# Mutating a nanobody against an MJ1316 domain

The target was an MJ1316 RNA cyclic group end recognition domain-containing protein from Cystobacterineae, possibly just one domain of it. Its site centred on strands mixing acidic and hydrophobic side chains, bordered by loops and helical turns.

Target sequence: MSHERFTTSREVYHRIRWDERFNSREFSIGYDAHGETLEEMPFNAFVPDGEIPWHRVWYFKQRHHIVWDRRERLDLLDSSQPPPA

Starting nanobody: QWQLVESGGGLVQAGGSLRLSCTASGFTVSSNAMGWYRQTAGNEREWVAWILPSGSITYADSVKGRFTISRDNAKNTVYLQMNSLKPEDTAVYYCATFRRTGGRSTEYWGQGTPVTVSS

This is the structural model for those sequences.
Amino acid sequence: MSHERFTTSREVYHRIRWDERFNSREFSIGYDAHGETLEEMPFNAFVPDGEIPWHRVWYFKQRHHIVWDRRERLDLLDSSQPPPA
Amino acid sequence: QWQLVESGGGLVQAGGSLRLSCTASGFTVSSNAMGWYRQTAGNEREWVAWILPSGSITYADSVKGRFTISRDNAKNTVYLQMNSLKPEDTAVYYCATFRRTGGRSTEYWGQGTPVTVSS
Repeated sequence: MSHERFTTSREVYHRIRWDERFNSREFSIGYDAHGETLEEMPFNAFVPDGEIPWHRVWYFKQRHHIVWDRRERLDLLDSSQPPPA
Repeated sequence: QWQLVESGGGLVQAGGSLRLSCTASGFTVSSNAMGWYRQTAGNEREWVAWILPSGSITYADSVKGRFTISRDNAKNTVYLQMNSLKPEDTAVYYCATFRRTGGRSTEYWGQGTPVTVSS
């Protein structure tokens, strides 16, 4: 078995929402809108367990940088930069 | 080519109302999540309201109960009805929609419409 598993979109969301080191206003969520393109919304516009299921969340972006990406299996959340306390 | 044009800004006294409009071209407002941001001098743009194709709506806490986002699909236009305006609502208001295609993010913004709320 691998020593680590890739973080789920649900885990990333709750981390950004509740970890005081992150400013949620800096984040955006990208999701599958049934096409060749992804749509993106402000982090605080996303409704957890709402009409966009977690498996359709494809990335999180902080300012202009992707910090989590499902397809690329990218997870830079802890290493991108320390947020203010 | 996707374009957004805001209108309806102006000078209003505290407690007053304004309705902003955002007319889209190149895409349909009924099929794309979009909404409103605002920006004061020296600050980053602040999210205000968002509407999904389904009609689901979310608001920033600072405007809940005072602002209403809506759309008219026949006019391809999204509105922001702003009631009970406060001086802290003074900002340039932008409508926006965001896409990511082929690993590239694209932000579509209007030019903005200024709103001044005098005390």

All structures and shifts in binding were computed, and none was checked experimentally. Numbering is sequential along each chain, with no antibody scheme. Each mutant was compared with its parent, the best design so far.

At the start, the nanobody's framework residues Tyr37 and Trp47 and CDR2 residue Trp50 gathered around target Pro42, while CDR3 ran alongside target Leu38 to Glu40.

## Arg100Lys

Arg100Lys in CDR3 gave a poorer predicted binder. Lysine kept the backbone hydrogen bond to target Leu38 and the contact with target Tyr59, but traded target Ile66 for packing against Leu38 and a salt bridge to Asp69. These reasonable-looking contacts did not explain the decline.

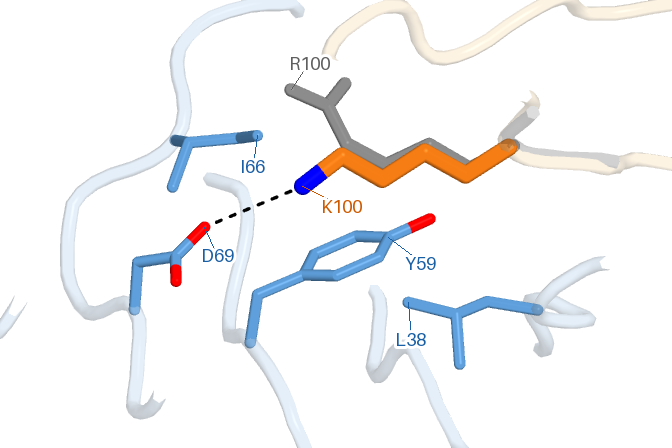
Arg100Lys, with the old side chain gray, the new one orange, and target Leu38, Tyr59, Ile66 and Asp69 blue. Throughout, dashed lines are the polar contacts of just the one model drawn; the text counts only contacts that most of the models share.

## Trp50Leu/Thr58Phe

The CDR2 pair Trp50Leu/Thr58Phe was predicted to destabilize the complex severely. Trp50 had covered target Met41, Pro42 and Ala45, and Thr58 had hydrogen-bonded to that alanine's backbone. The mutant could not be placed reliably. Leucine offers less surface and phenylalanine has no hydroxyl, so either could have contributed.

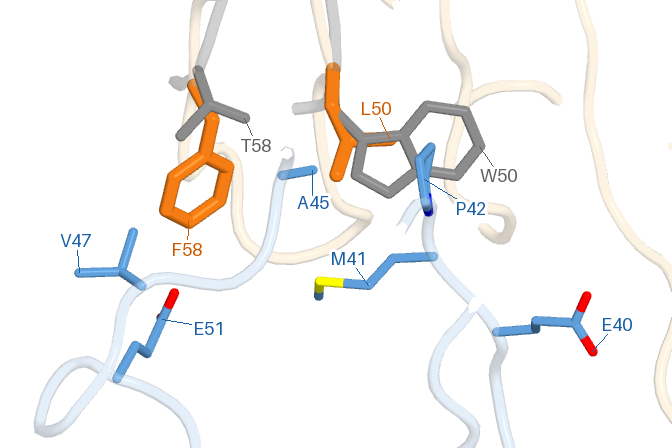
Trp50Leu/Thr58Phe beside target Met41, Pro42, Ala45 and Val47.

## Thr58Trp

Thr58Trp alone underperformed badly in silico, leaving no dependable binding geometry. Threonine had rested against target Ala45, and I suspect a large, rigid ring could not fit there.

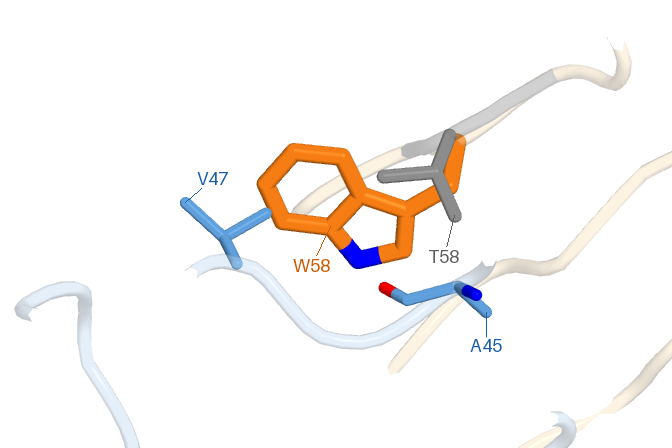
Thr58Trp laid onto the parent's pose, with target Ala45 and Val47.

## Glu107Thr

With Glu107Thr in CDR3, the modelled interaction got weaker. The mutation removed a negative charge near target Glu40, but threonine found no steady partner. Among other shifts, binder Arg100 lost target Ile66 and binder Glu44 gained a salt bridge to target Arg63. No clear cause emerged.

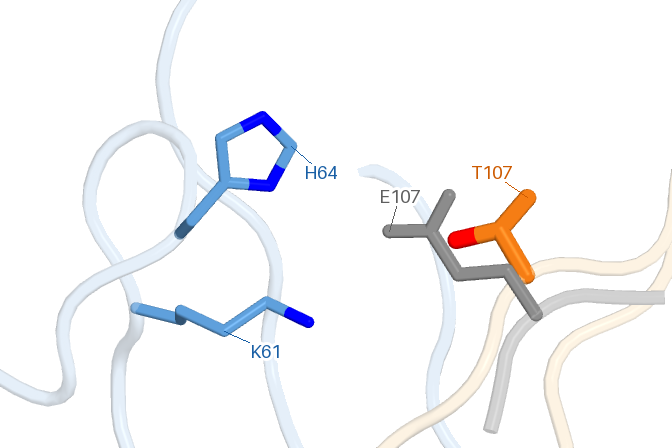
Glu107Thr with target Lys61 and His64.

## Arg100Ile

Arg100Ile was predicted to stabilize the complex and became the parent. Arginine's backbone hydrogen bond to target Leu38 and its contacts with target Tyr59 and Ile66 gave way to packing along target Leu38, Glu39 and Glu40. Binder Glu107 also gained a salt bridge to target Lys61 and a hydrogen bond to target His64. A compact, branched hydrophobe apparently suited this strand better than arginine or lysine.

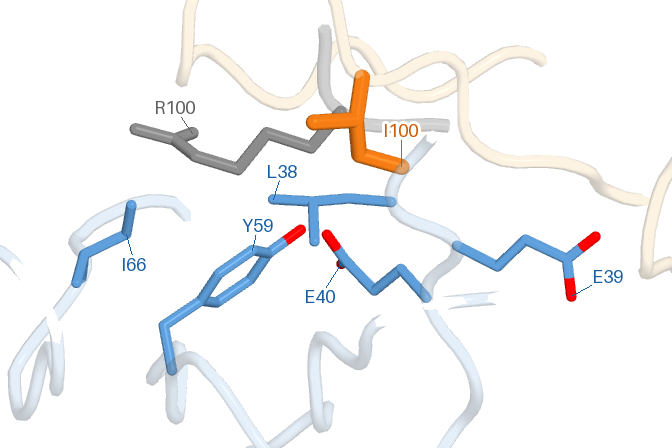
Arg100Ile among target Leu38, Glu39, Glu40, Tyr59 and Ile66.

## Ser54Arg

Ser54Arg in CDR2 was expected to hurt binding. Serine had hydrogen-bonded to target Glu51, whereas arginine lay against target His34 and formed no salt bridge. The added charge seemingly bought too little to replace that bond.

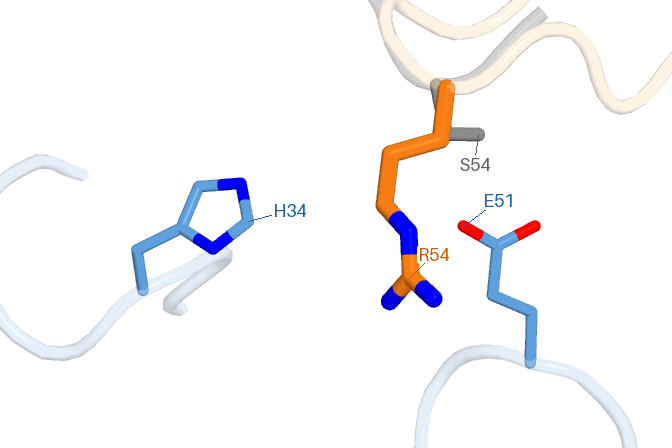
Ser54Arg with target His34 and Glu51.

## Leu52Pro

Leu52Pro produced a far poorer predicted binder. This CDR2 leucine had leaned on target Met41, and the mutant had no trustworthy placement. Proline restricts the backbone and lacks an amide hydrogen, so it may have distorted the loop.

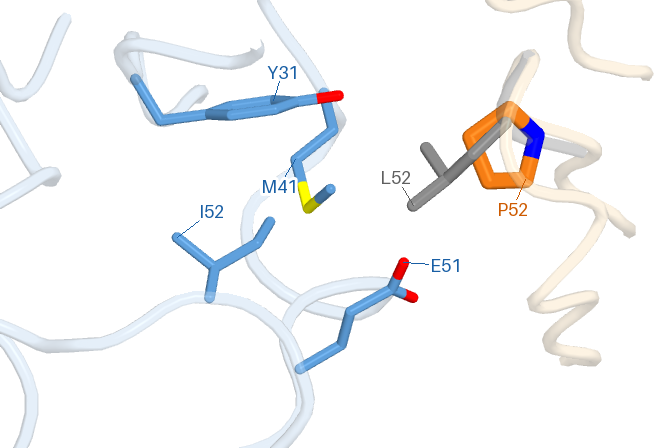
Leu52Pro near target Tyr31, Met41, Glu51 and Ile52.

## Trp50Leu/Glu107Tyr

The modelled interaction became much weaker with Trp50Leu/Glu107Tyr, and no convincing complex emerged. The pair removed both the indole over target Met41, Pro42 and Ala45 and the carboxylate engaging target Lys61 and His64. Trp50Leu was again a suspect, though not isolated.

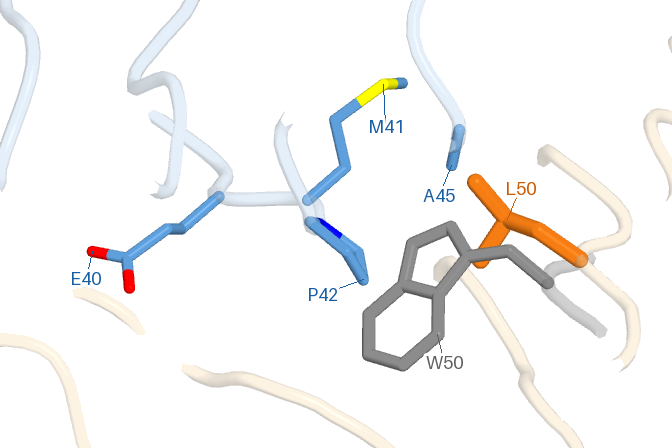
Trp50Leu beside target Glu40, Met41, Pro42 and Ala45.

## Phe98Ile/Ser105Met

In CDR3, Phe98Ile/Ser105Met was predicted to destabilize the complex greatly. Phe98 had lain against target Glu40 and Met41, while Ser105 hydrogen-bonded to target Glu40 and Lys61. The mutant's orientation was uncertain, and losing the ring, the hydroxyl or both might have been responsible.

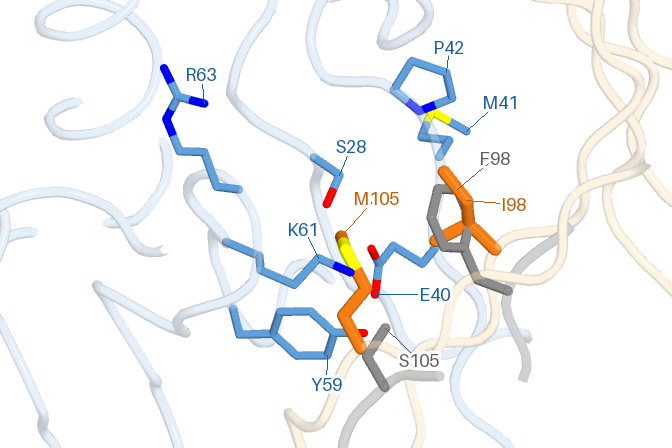
Phe98Ile/Ser105Met laid onto the parent's pose, with target Glu40, Met41, Tyr59 and Lys61.

## Pro53Arg

Pro53Arg in CDR2 outperformed the parent in silico and was carried forward alongside Ile100. Proline had simply rested against target Glu39, whereas arginine formed a salt bridge with it. Charge complementarity was the likely benefit.

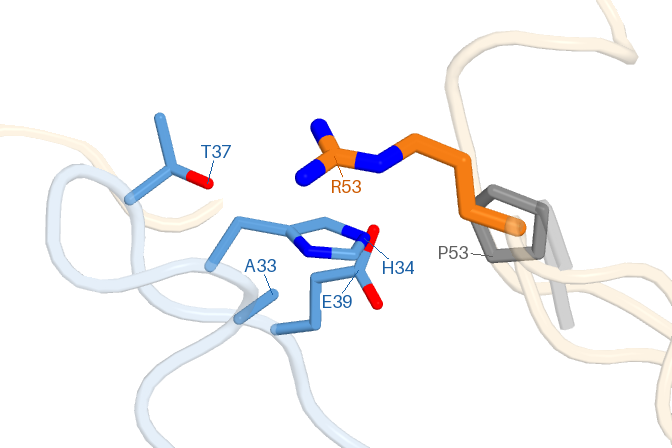
Pro53Arg with target Ala33, His34, Thr37 and Glu39.

## Leu52Phe/Gly103Ala

Leu52Phe/Gly103Ala was a poorer predicted binder. Phenylalanine kept target Met41 and added target Tyr31, while CDR3 position 103 only grazed target Ile66 before and after. Hydrogen bonds from binder Ser54 to target Glu51 and binder Glu107 to target His64 disappeared, perhaps outweighing the extra packing.

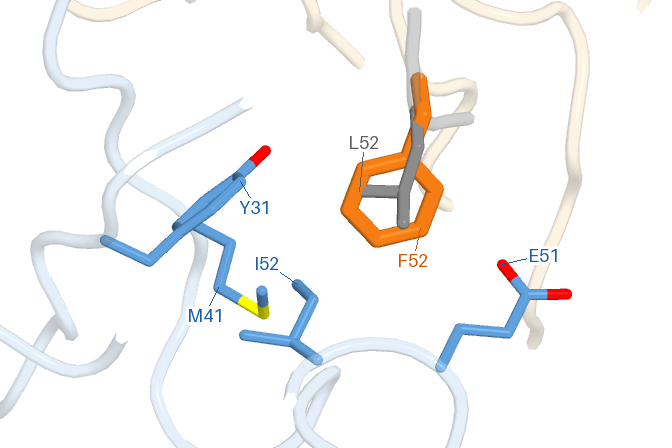
Leu52Phe near target Tyr31, Met41, Glu51 and Ile52.

## Trp50Phe/Glu107Ile

Trp50Phe/Glu107Ile was expected to hurt binding badly. The smaller ring still met target Met41 and Pro42 but no longer reached Ala45, and isoleucine gave up glutamate's bonds to target Lys61 and His64. Every mutant lacking Trp50 had fared very poorly, hinting that the whole indole mattered.

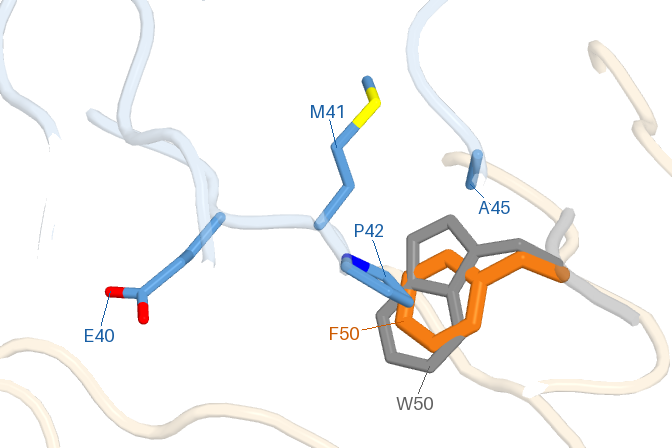
Trp50Phe beside target Glu40, Met41, Pro42 and Ala45.

## Leu52Arg/Thr58Arg

With Leu52Arg/Thr58Arg, the modelled interaction got stronger, and both mutations joined the parent. Where leucine had touched only target Met41, Arg52 packed against target Tyr31, Glu39, Met41 and Ile52, hydrogen-bonded to that tyrosine, and formed salt bridges with target Glu39 and Glu51. Arginine's aliphatic stem and charged tip plausibly suited this mixed patch.

Arg58 settled against target Val47, which threonine had only brushed, and its flexibility may have let it fit where tryptophan had not. The contacts pointed to Arg52 as the main contributor, but the mutations were not tested separately.

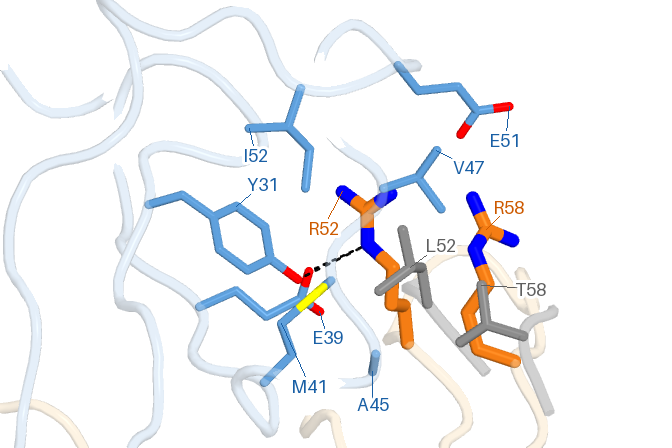
Leu52Arg/Thr58Arg among target Tyr31, Glu39, Met41, Val47, Glu51 and Ile52.

## Ala33Gly/Arg58Asn

Ala33Gly/Arg58Asn left predicted binding about level, so the parent stayed. Packing of CDR1 position 33 against target Glu39 and of position 58 against target Val47 dwindled to glancing contact. Binder Arg52 lost target Tyr31, while binder Phe98 regained target Met41. Neither replaced side chain seemed essential.

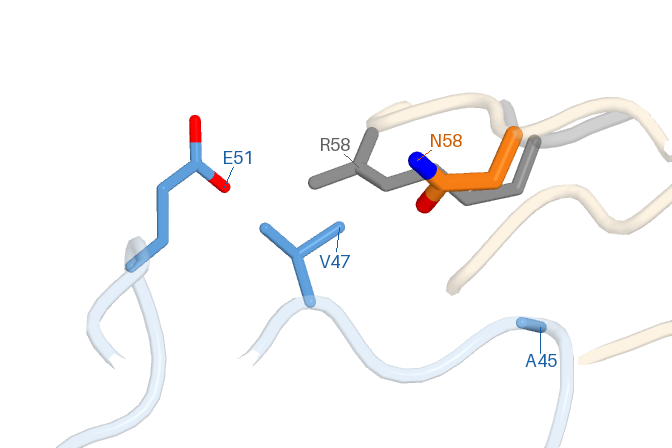
Arg58Asn with target Ala45, Val47 and Glu51.

## Arg53Pro

The reversion Arg53Pro made little difference in silico and was not kept. Proline still touched target Glu39 but lost the salt bridge and the hydrogen bonds along target Thr37 to Glu39. Arg53 had helped earlier, so it may have become partly redundant once Arg52 also paired with that glutamate.

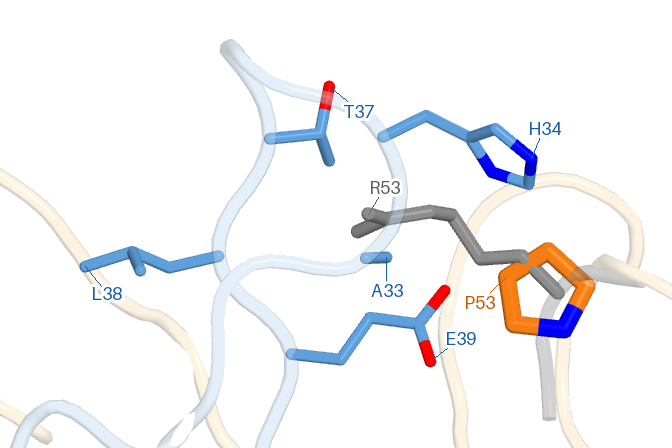
Arg53Pro with target Thr37, Leu38 and Glu39.

## Ala33Leu/Arg52Gln

Ala33Leu/Arg52Gln was a much poorer predicted binder, with no well-defined docking. Neutral glutamine could not reproduce arginine's salt bridges to target Glu39 and Glu51, and leucine may have crowded target Glu39 where alanine had fitted. The two effects could not be separated.

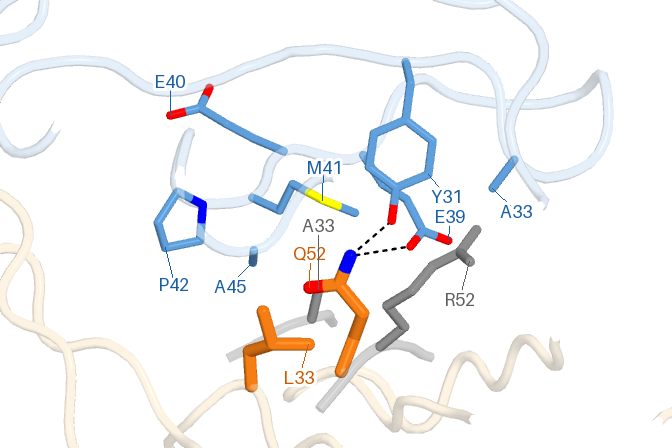
Ala33Leu/Arg52Gln near target Tyr31, Glu39, Glu40 and Met41.

## Glu107Ile

Glu107Ile alone was expected neither to help nor to hurt, and the parent kept glutamate. The salt bridge to target Lys61 vanished, but binder Ser105 gained a backbone hydrogen bond to that lysine and binder Phe98 picked up target Ser28 and Met41, possibly compensating. This implicated Trp50Phe in the earlier double mutant, although the parent had since changed.

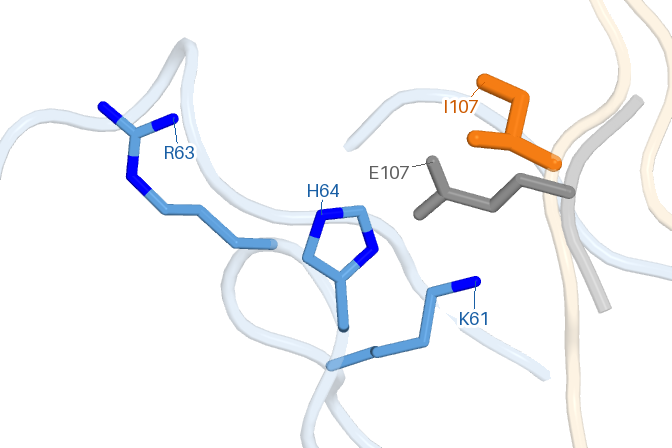
Glu107Ile with target Lys61, Arg63 and His64.

## Arg53Asn/Ser105Asn

Arg53Asn/Ser105Asn underperformed heavily in silico and could not be positioned with confidence. Arg53 had engaged target Thr37 to Glu39, while Ser105 sat against target Tyr59 and hydrogen-bonded to target Glu40 and Lys61. Since proline had been tolerated at 53, I suspect the loss of serine, though asparagine at 53 could have been harmful too.

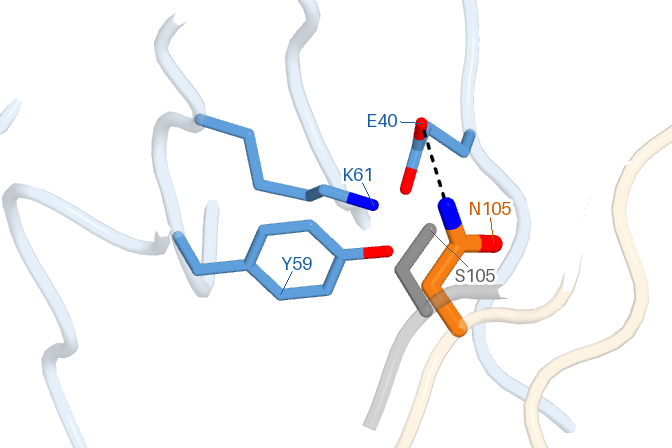
Ser105Asn with target Glu40, Tyr59 and Lys61.

## Ala33Tyr/Phe98Asn

Ala33Tyr/Phe98Asn was predicted to destabilize the complex sharply, and no reliable arrangement emerged. Ala33 and Phe98 had contacted target Glu39 and Glu40, respectively. Tyrosine may have been too bulky for the first position, or asparagine too small and polar for the second.

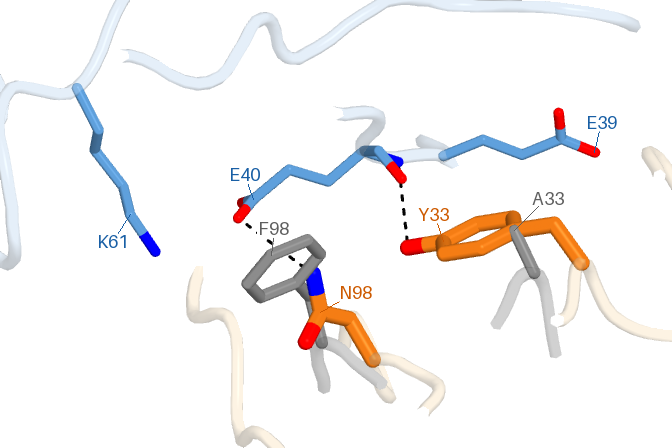
Ala33Tyr/Phe98Asn near target Glu39, Glu40 and Lys61.

## What this target wants from a binder

The best design carried Leu52Arg/Pro53Arg/Thr58Arg/Arg100Ile. It was a far better predicted binder than the start, with a confidently modelled interface.

Final nanobody: QWQLVESGGGLVQAGGSLRLSCTASGFTVSSNAMGWYRQTAGNEREWVAWIRRSGSIRYADSVKGRFTISRDNAKNTVYLQMNSLKPEDTAVYYCATFRITGGRSTEYWGQGTPVTVSS

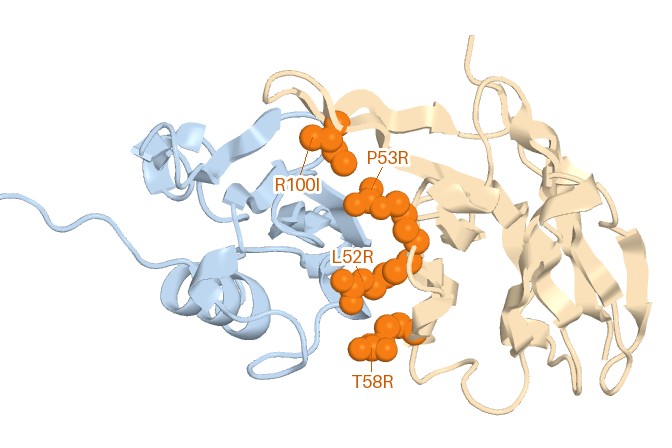
The final complex, with the target pale blue, the binder pale orange, and side chains differing from the start as orange spheres.

The predictions favored an aromatic core, with binder Tyr37, Trp47 and Trp50 around target Pro42, and binder Phe98 against target Glu40. They also favored keeping the small, polar Ser105 beside target Glu40 and Lys61. This evidence was indirect, since Tyr37 and Trp47 were never varied and the others changed only in pairs.

Around that core, the models preferred isoleucine at binder position 100, lying along the target strand, and positive charge that reached an acid: Arg52 between target Glu39 and Glu51, with Arg53 as a seemingly dispensable reinforcement. Binder position 58 accepted arginine or asparagine, and 107 accepted glutamate or isoleucine.

The predictions argued most strongly against proline at binder position 52 and tryptophan at 58, and also against arginine at 54, lysine at 100 and threonine at 107. With less certainty, they discouraged shrinking Trp50 or adding bulk at Ala33.